# Designing a minibinder for the yeast TFIIS N-terminal domain

The target is the N-terminal domain of transcription elongation factor S-II (TFIIS) from Saccharomyces cerevisiae.

Target sequence: EVLVHVKNLEKNKSNDAAVLEILHVLDKEFVPTEKLLRETKVGVEVNKFKKSTNVEISKLVKKMISSWKDAINKN

Starting binder: SNYLREVEEKAEKAKKALAELRRVKAAMKEEGATEELDDKEWDLFTEIMEYANQIEETLKSAGVEDKKVIRRADRLFAQAMNVLKQ

Computed backbone of the complex, before any changes:
């Protein structure tokens, strides 16, 4: 569930390998809707990693945000 | 009471972020969606979402049900979403 992943993301924020694993799951399984963004804080929590010094994390987050904007605009 | 003052403070911050989001969106339409503007757009959108969440948290902490305040938080979120979708 998205809420579990969001909580685990916060808990593991200093563990790059864990963060990458969680972000990959969100990237594959989460399709944003207006309701889910309002209810889950996933957009806020993922955005915190956009400026990560780990290039794999920041690149993945920027890709995810771009795809989320596209999904929101098509709906 | 004190919860209404806190709500107003968060709502004012959200309105300032919303005004900036509108300016960023207008710039994107005129200049094109550069990486910097795309990044700023999402930053401002999530900032507004966080203020709306904080307004709801203020009510919860105060132990108060105030439908007018809940609707205000929902309206701030809806306004930000509408700008994002333009």
């Amino acid at each position: 569930e998205v809420l579990v992943h969001v909580k685990n993301l916060e808990k593991n924020k200093s563990n790059d390998a864990a963060v990458l694993e969680i972000l990959h799951v969100l990237d594959k399984e989460f399709v944003p809707t207006e309701k889910l963004l309002r209810e889950t804080k996933v957009g806020v929590e993922v955005n915190k990693f956009k400026k990560s010094t780990n290039v794999e994390i920041s690149k993945l987050v920027k890709k995810m945000i771009s795809s989320w904007k596209d999904a929101i605009n098509k709906n | 009471s004190n919860y209404l003052r806190e709500v107003e403070e968060k709502a004012e911050k959200a309105k300032k972020a919303l005004a900036e989001l509108r300016r960023v969106k207008a710039a994107m339409k005129e200049e094109g969606a550069t990486e910097e503007l795309d990044d700023k757009e999402w930053d401002l959108f999530t900032e507004i979402m966080e203020y709306a969440n904080q307004i709801e948290e203020t009510l919860k902490s105060a132990g108060v049900e105030d439908k007018k305040v809940i609707r205000r938080a929902d309206r701030l979120f809806a306004q930000a979403m509408n700008v994002l979708k333009q």

Every structure and binding outcome here comes from computation rather than experiment.

## The scaffold and the start of binder helix 2

What is the verdict on the binder mutations T58A, E65D and V69A?

Prediction: Neutral, so the starting design remains the incumbent, the best so far. These positions lie in helix 2, a loop and helix 3, and none steadily touches the target before or after. Binder W42 loses its packing against target I72, and binder E57 its salt bridge to target K41, at no apparent cost.

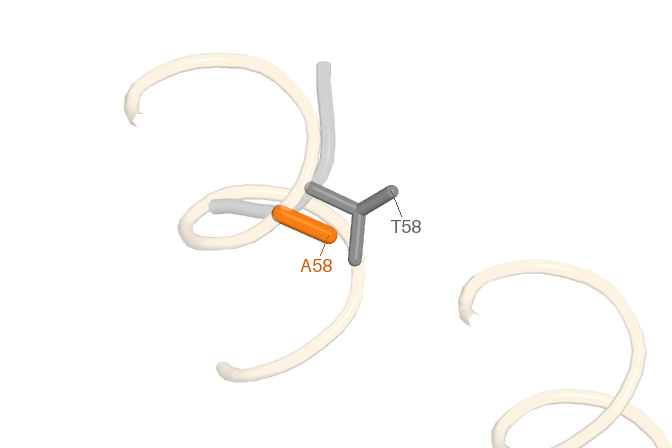
The site of T58A, with the old side chain gray and the new one orange; target residues, blue in close-ups, are too distant to appear here. Here and below, any dashes link polar atoms that lie close in one sampled model; a bond that most other predictions lack is treated as absent in the text.

Suppose we can only afford variants that improve binding. Does A33E with D38E qualify?

Prediction: It doesn't; binding goes down slightly. Binder loop position 33 stays clear of the target. The longer glutamate at 38 keeps the backbone hydrogen bond to target K69 but loses the salt bridge, while binder W42 slips off target W68 and I72. Preserving a charge need not preserve its pairing.

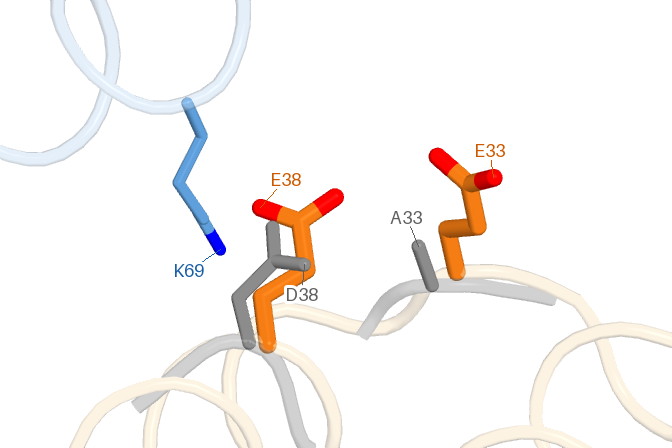
D38E and A33E, shown with target K69.

Would D38E, W42F and F77W make a stronger or a weaker candidate?

Prediction: Neither; it seems equivalent, and the incumbent stays. Binder F42 still rests against target N47, I65 and W68, giving up K69 and I72 and adding G43. In helix 3, W77 retains target E34 and R38, while binder E38 only grazes target K69. Both aromatic sites appear to tolerate a different ring.

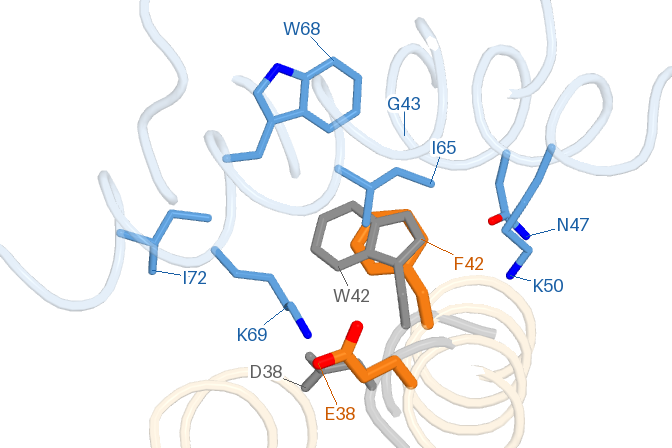
W42F and D38E, with target residues including N47, I65, W68 and K69.

## Around target T40 and K69

Could L4M, N53H, N82S and L84M cost the binder some of its grip?

Prediction: No, the grip tightens, and this becomes the incumbent. In helix 2, H53 trades asparagine's hydrogen bond to target R38 for one to the backbone of target T40, and lies against T40 and K41. In helix 3, flexible M84 reaches target K69, where leucine made only glancing contacts nearby. Binder F45 and M81 also gain target I72. Binder positions 4 and 82 make no steady contact, so 53 and 84 are the likelier contributors, though neither is isolated.

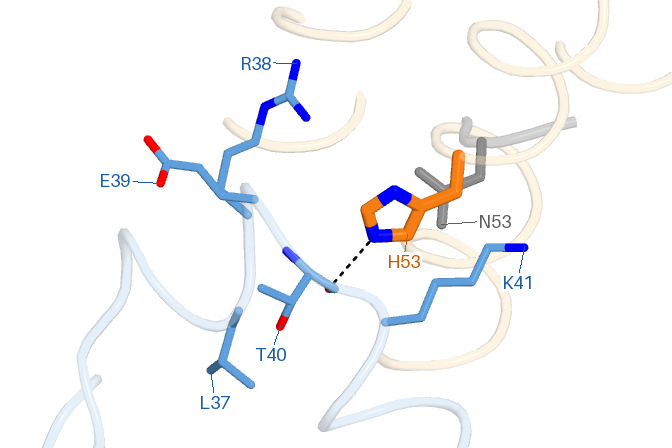
N53H beside target residues L37 through K41.

What verdict would you give E41D, H53N, L59A and M84L?

Prediction: Unfavourable; binding goes down. Binder D41 keeps the salt bridge to target K69, and binder position 59 stays out of contact. The two reversions surrender the bond to target T40 and the packing against target K69, and binder F45 leaves target I72. Undoing those gains plausibly explains the decline.

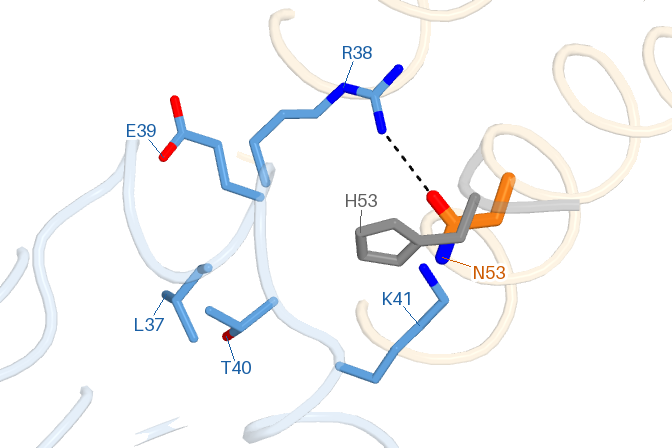
H53N beside target residues L37 through K41.

Consider K15E, M49R, H53N and M84L. Do they raise, lower or preserve binding?

Prediction: They lower it slightly. In helix 2, R49 replaces methionine's packing against target L37 with hydrogen bonds to the backbone of target L37, R38 and T40. These may partly offset the reversions, which again give up their contacts with target T40 and K69. Binder position 15, in helix 1, has no target partner.

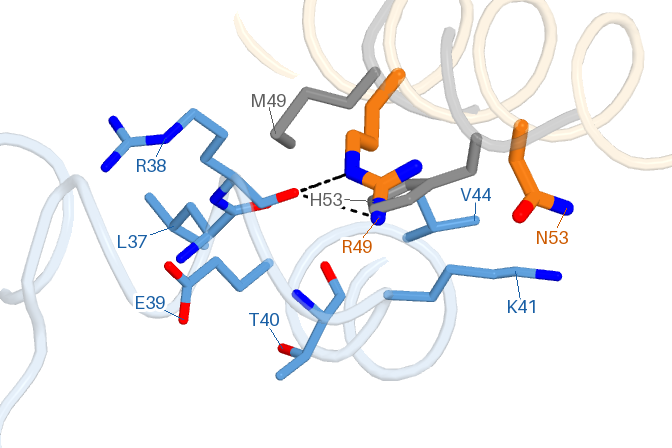
M49R and H53N, with target L37 through K41 and V44.

And the verdict on E41L, H53N and Q54E?

Prediction: Neutral, so the incumbent stands. Binder L41 cannot form a salt bridge to target K69, binder N53 returns to target R38, and binder E54 finds no steady partner. A new hydrogen bond from binder W42 to target N47 may compensate. In this combination, neither histidine at 53 nor an acid at 41 seems essential to the binder.

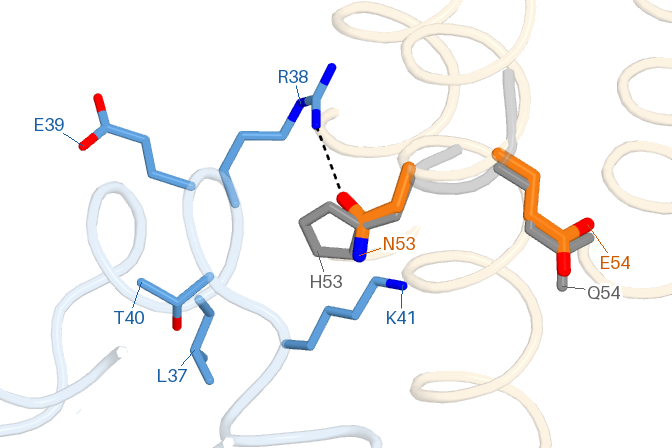
H53N and Q54E, with target L37 through K41.

## The central patch at target L37, V44 and N47

Our budget covers only better binders. Does the variant with T46N, H53T, F77D and M81K make the cut?

Prediction: It doesn't; binding falls sharply. Binder N46 loses threonine's hydrogen bond to target N47, and binder T53 loses target T40. In helix 3, D77 and K81 form salt bridges to target R38 and E34, respectively. Charged groups are costly to remove from water, so these pairs may be poor substitutes for nonpolar packing.

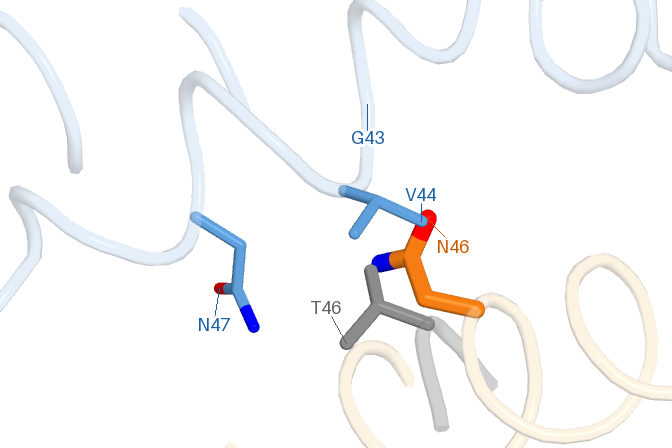
T46N, with target G43, V44 and N47.

Is a binder carrying E47D, I48V and M49L a stronger or a weaker candidate?

Prediction: Slightly stronger, it seems, and it becomes the incumbent. All three mutations lie in helix 2. Positions 47 and 48 make no steady contact, and L49 only brushes target L37 and V44. Binder F45 and M81 now settle against target L37, perhaps using room the methionine vacates.

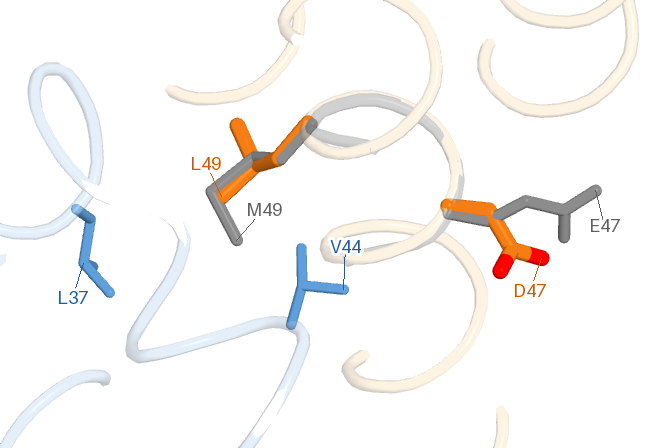
M49L and E47D, with target L37 and V44.

Might D39Y, E50I, H53W and F77D loosen the binder's hold?

Prediction: Yes, it loosens greatly. The binder has no reliable modelled placement, so there are no new contacts to interpret. In the incumbent, these positions engage target K50 and K51, V44, T40 and K41, and R38. This is the second steep decline involving F77D, although the blame cannot be assigned to it alone.

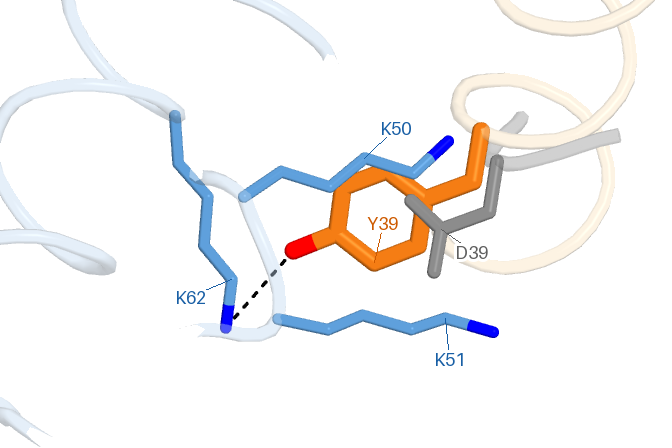
D39Y, with target K50, K51 and K62.

## The target's charged rim

How would you judge D38W with F45N?

Prediction: Neutral; binding is flat, and neither mutation is kept. Binder W38 sacrifices the salt bridge but spreads its large ring across target K62, I65, S66 and K69. Small, polar N45 on the binder loses target L37 and scarcely reaches I72. A packing gain at one site may cancel a loss at the other.

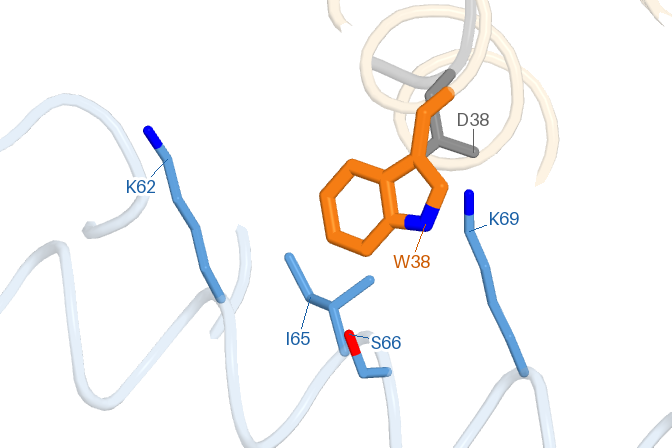
D38W, with target K62, I65, S66 and K69.

Take T46S, H53D, D74E and M84E. Does binding rise, fall or hold?

Prediction: It falls a long way. Binder D53 gains a salt bridge to target K41, and binder E74 keeps one to target R38. However, the hydrogen bonds to target T40 and N47 from binder positions 53 and 46 vanish, binder E84 hardly meets target K69, and binder F45 leaves target L37 and I72. Added charge pairing apparently cannot repay so much lost fit.

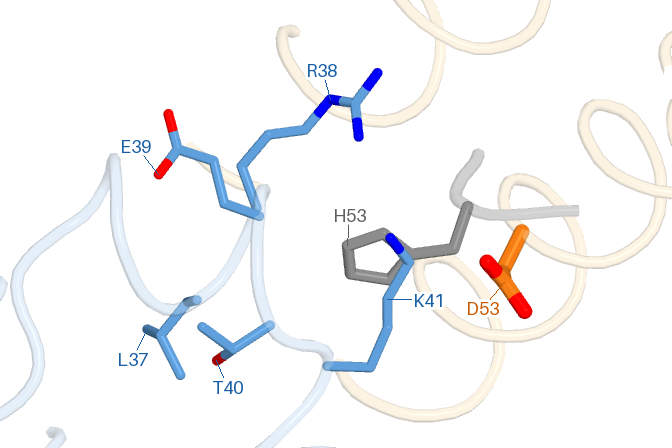
H53D beside target residues L37 through K41.

Your verdict on D43T, F45L, D74Q and K85Y?

Prediction: Strongly detrimental. Neutralizing binder positions 43, 74 and 85 removes salt bridges to target K50, R38 and E34, with hydrogen bonds remaining for the first and last. Binder L45 also loses most of phenylalanine's packing. Since the F45N variant tolerates a similar loss, the missing charge pairs are the likelier cause.

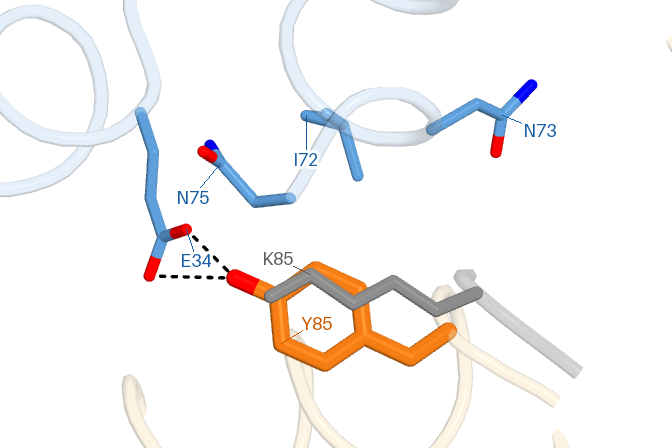
K85Y, with target E34, I72, N73 and N75.

If only improved binding earns a place in the budget, does V7A with Q54D qualify?

Prediction: It qualifies; binding goes up, and this is the new incumbent. In helix 2, D54 forms a salt bridge to target K41 that neither glutamine nor the earlier glutamate makes, suggesting that the shorter acid places its charge better. Binder K85 also gains target N75. Position 7, in binder helix 1, makes no steady contact, though an indirect contribution is possible.

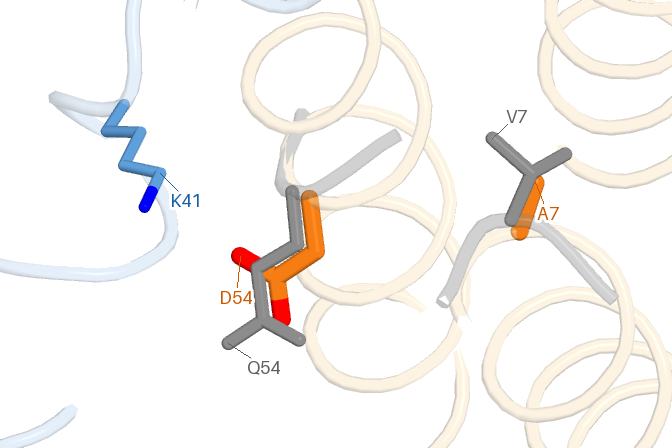
Q54D and V7A, with target K41.

## The scaffold and the acidic face of binder helix 2

Would R23E with I70T be a stronger or a weaker candidate?

Prediction: Neither; it looks equivalent, and the incumbent stays. These positions, in binder helices 1 and 3, have no lasting target contact in either form. Binder W42 again releases target I72 without an evident penalty.

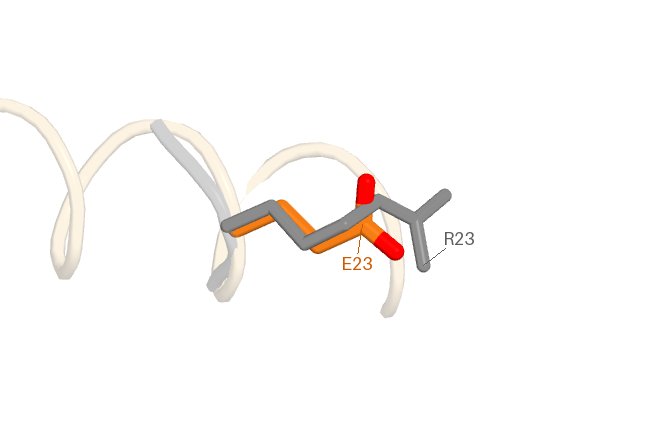
R23E, with no target residue near enough to be drawn.

Could D39Y, T46S, E50M and M81N weaken the grip?

Prediction: Yes, severely. Binder Y39 touches target K50, K51 and K62, and binder M50 keeps target V44, but both mutations remove acids from a helix facing several lysines. Binder S46 loses target V44 and the hydrogen bond to N47, and binder N81 loses target I72. Any of these losses could outweigh the tyrosine's extra contacts.

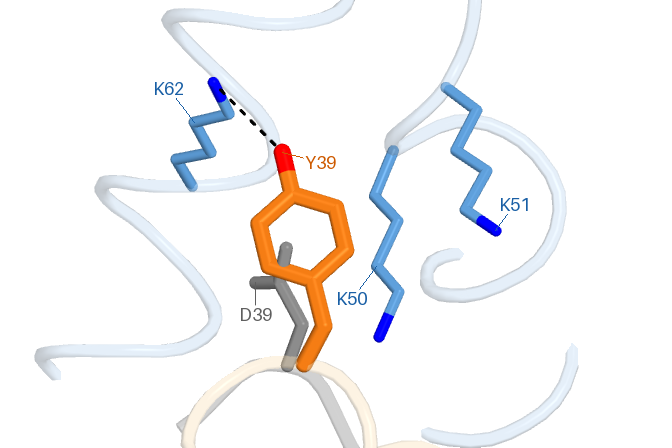
D39Y alongside target K50, K51 and K62.

What verdict would you give D38S, E41R, E50I and D54E?

Prediction: Very unfavourable; binding drops steeply, and the incumbent stays. Both salt bridges to target K69 disappear: binder S38 offers only a hydrogen bond, and binder R41 brings a positive charge close to the lysine. Binder E54 misses target K41, while binder I50 keeps target V44. Earlier variants lose either K69 bridge at little cost, so repulsion or the combined loss of acids may be responsible.

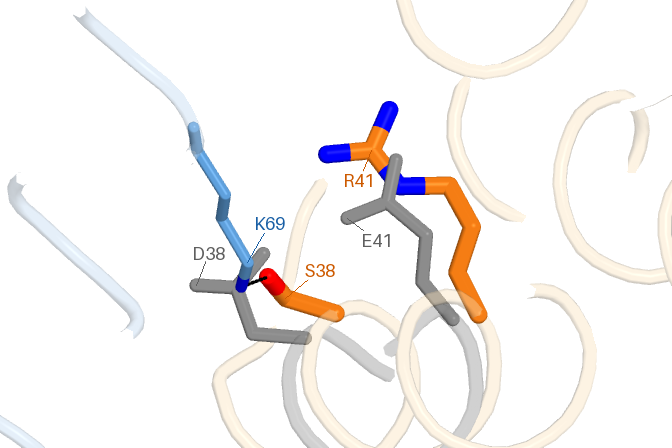
D38S and E41R, with target K69.

## The whole interface

The best design carries L4M, V7A, E47D, I48V, M49L, N53H, Q54D, N82S and L84M. It is predicted to bind far better than the start, with a confidently modelled interface.

Final binder: SNYMREAEEKAEKAKKALAELRRVKAAMKEEGATEELDDKEWDLFTDVLEYAHDIEETLKSAGVEDKKVIRRADRLFAQAMSVMKQ

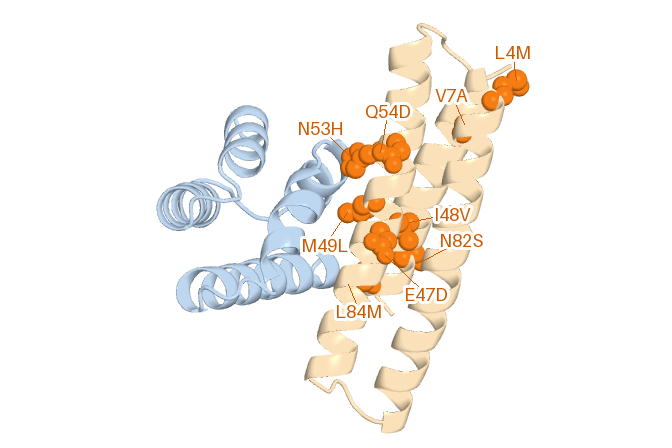
The final complex, with the target pale blue, the binder pale orange and side chains that differ from the start as orange spheres.

What does this target want? The predictions favor a largely nonpolar centre built from binder helices 2 and 3. An aromatic at 42 covers target I65 and W68, and another at 77 lies against target R38. Binder F45 and M81 meet target I72, and binder M84 meets target K69. Threonine at 46 combines packing against target V44 with a hydrogen bond to N47, and every variant replacing it fares much worse. Histidine at 53 reaches the backbone of target T40, although asparagine can be tolerated.

Around that centre, the predictions favor complementary charges: binder D38 and E41 for target K69, binder D39 and D43 for target K50, binder D54 and E57 for target K41, binder E56 and D74 for target R38, and binder K85 for target E34. Length appears to matter too, since aspartate at 38 and 54 makes salt bridges that glutamate misses.

The predictions disfavor charges in place of binder F77, M81 or M84, a positive residue beside target K69, and removing several rim charges at once, including binder D39 and E50. Each of these warnings comes from mutations made in groups, so it applies more firmly to the combination than to any single change.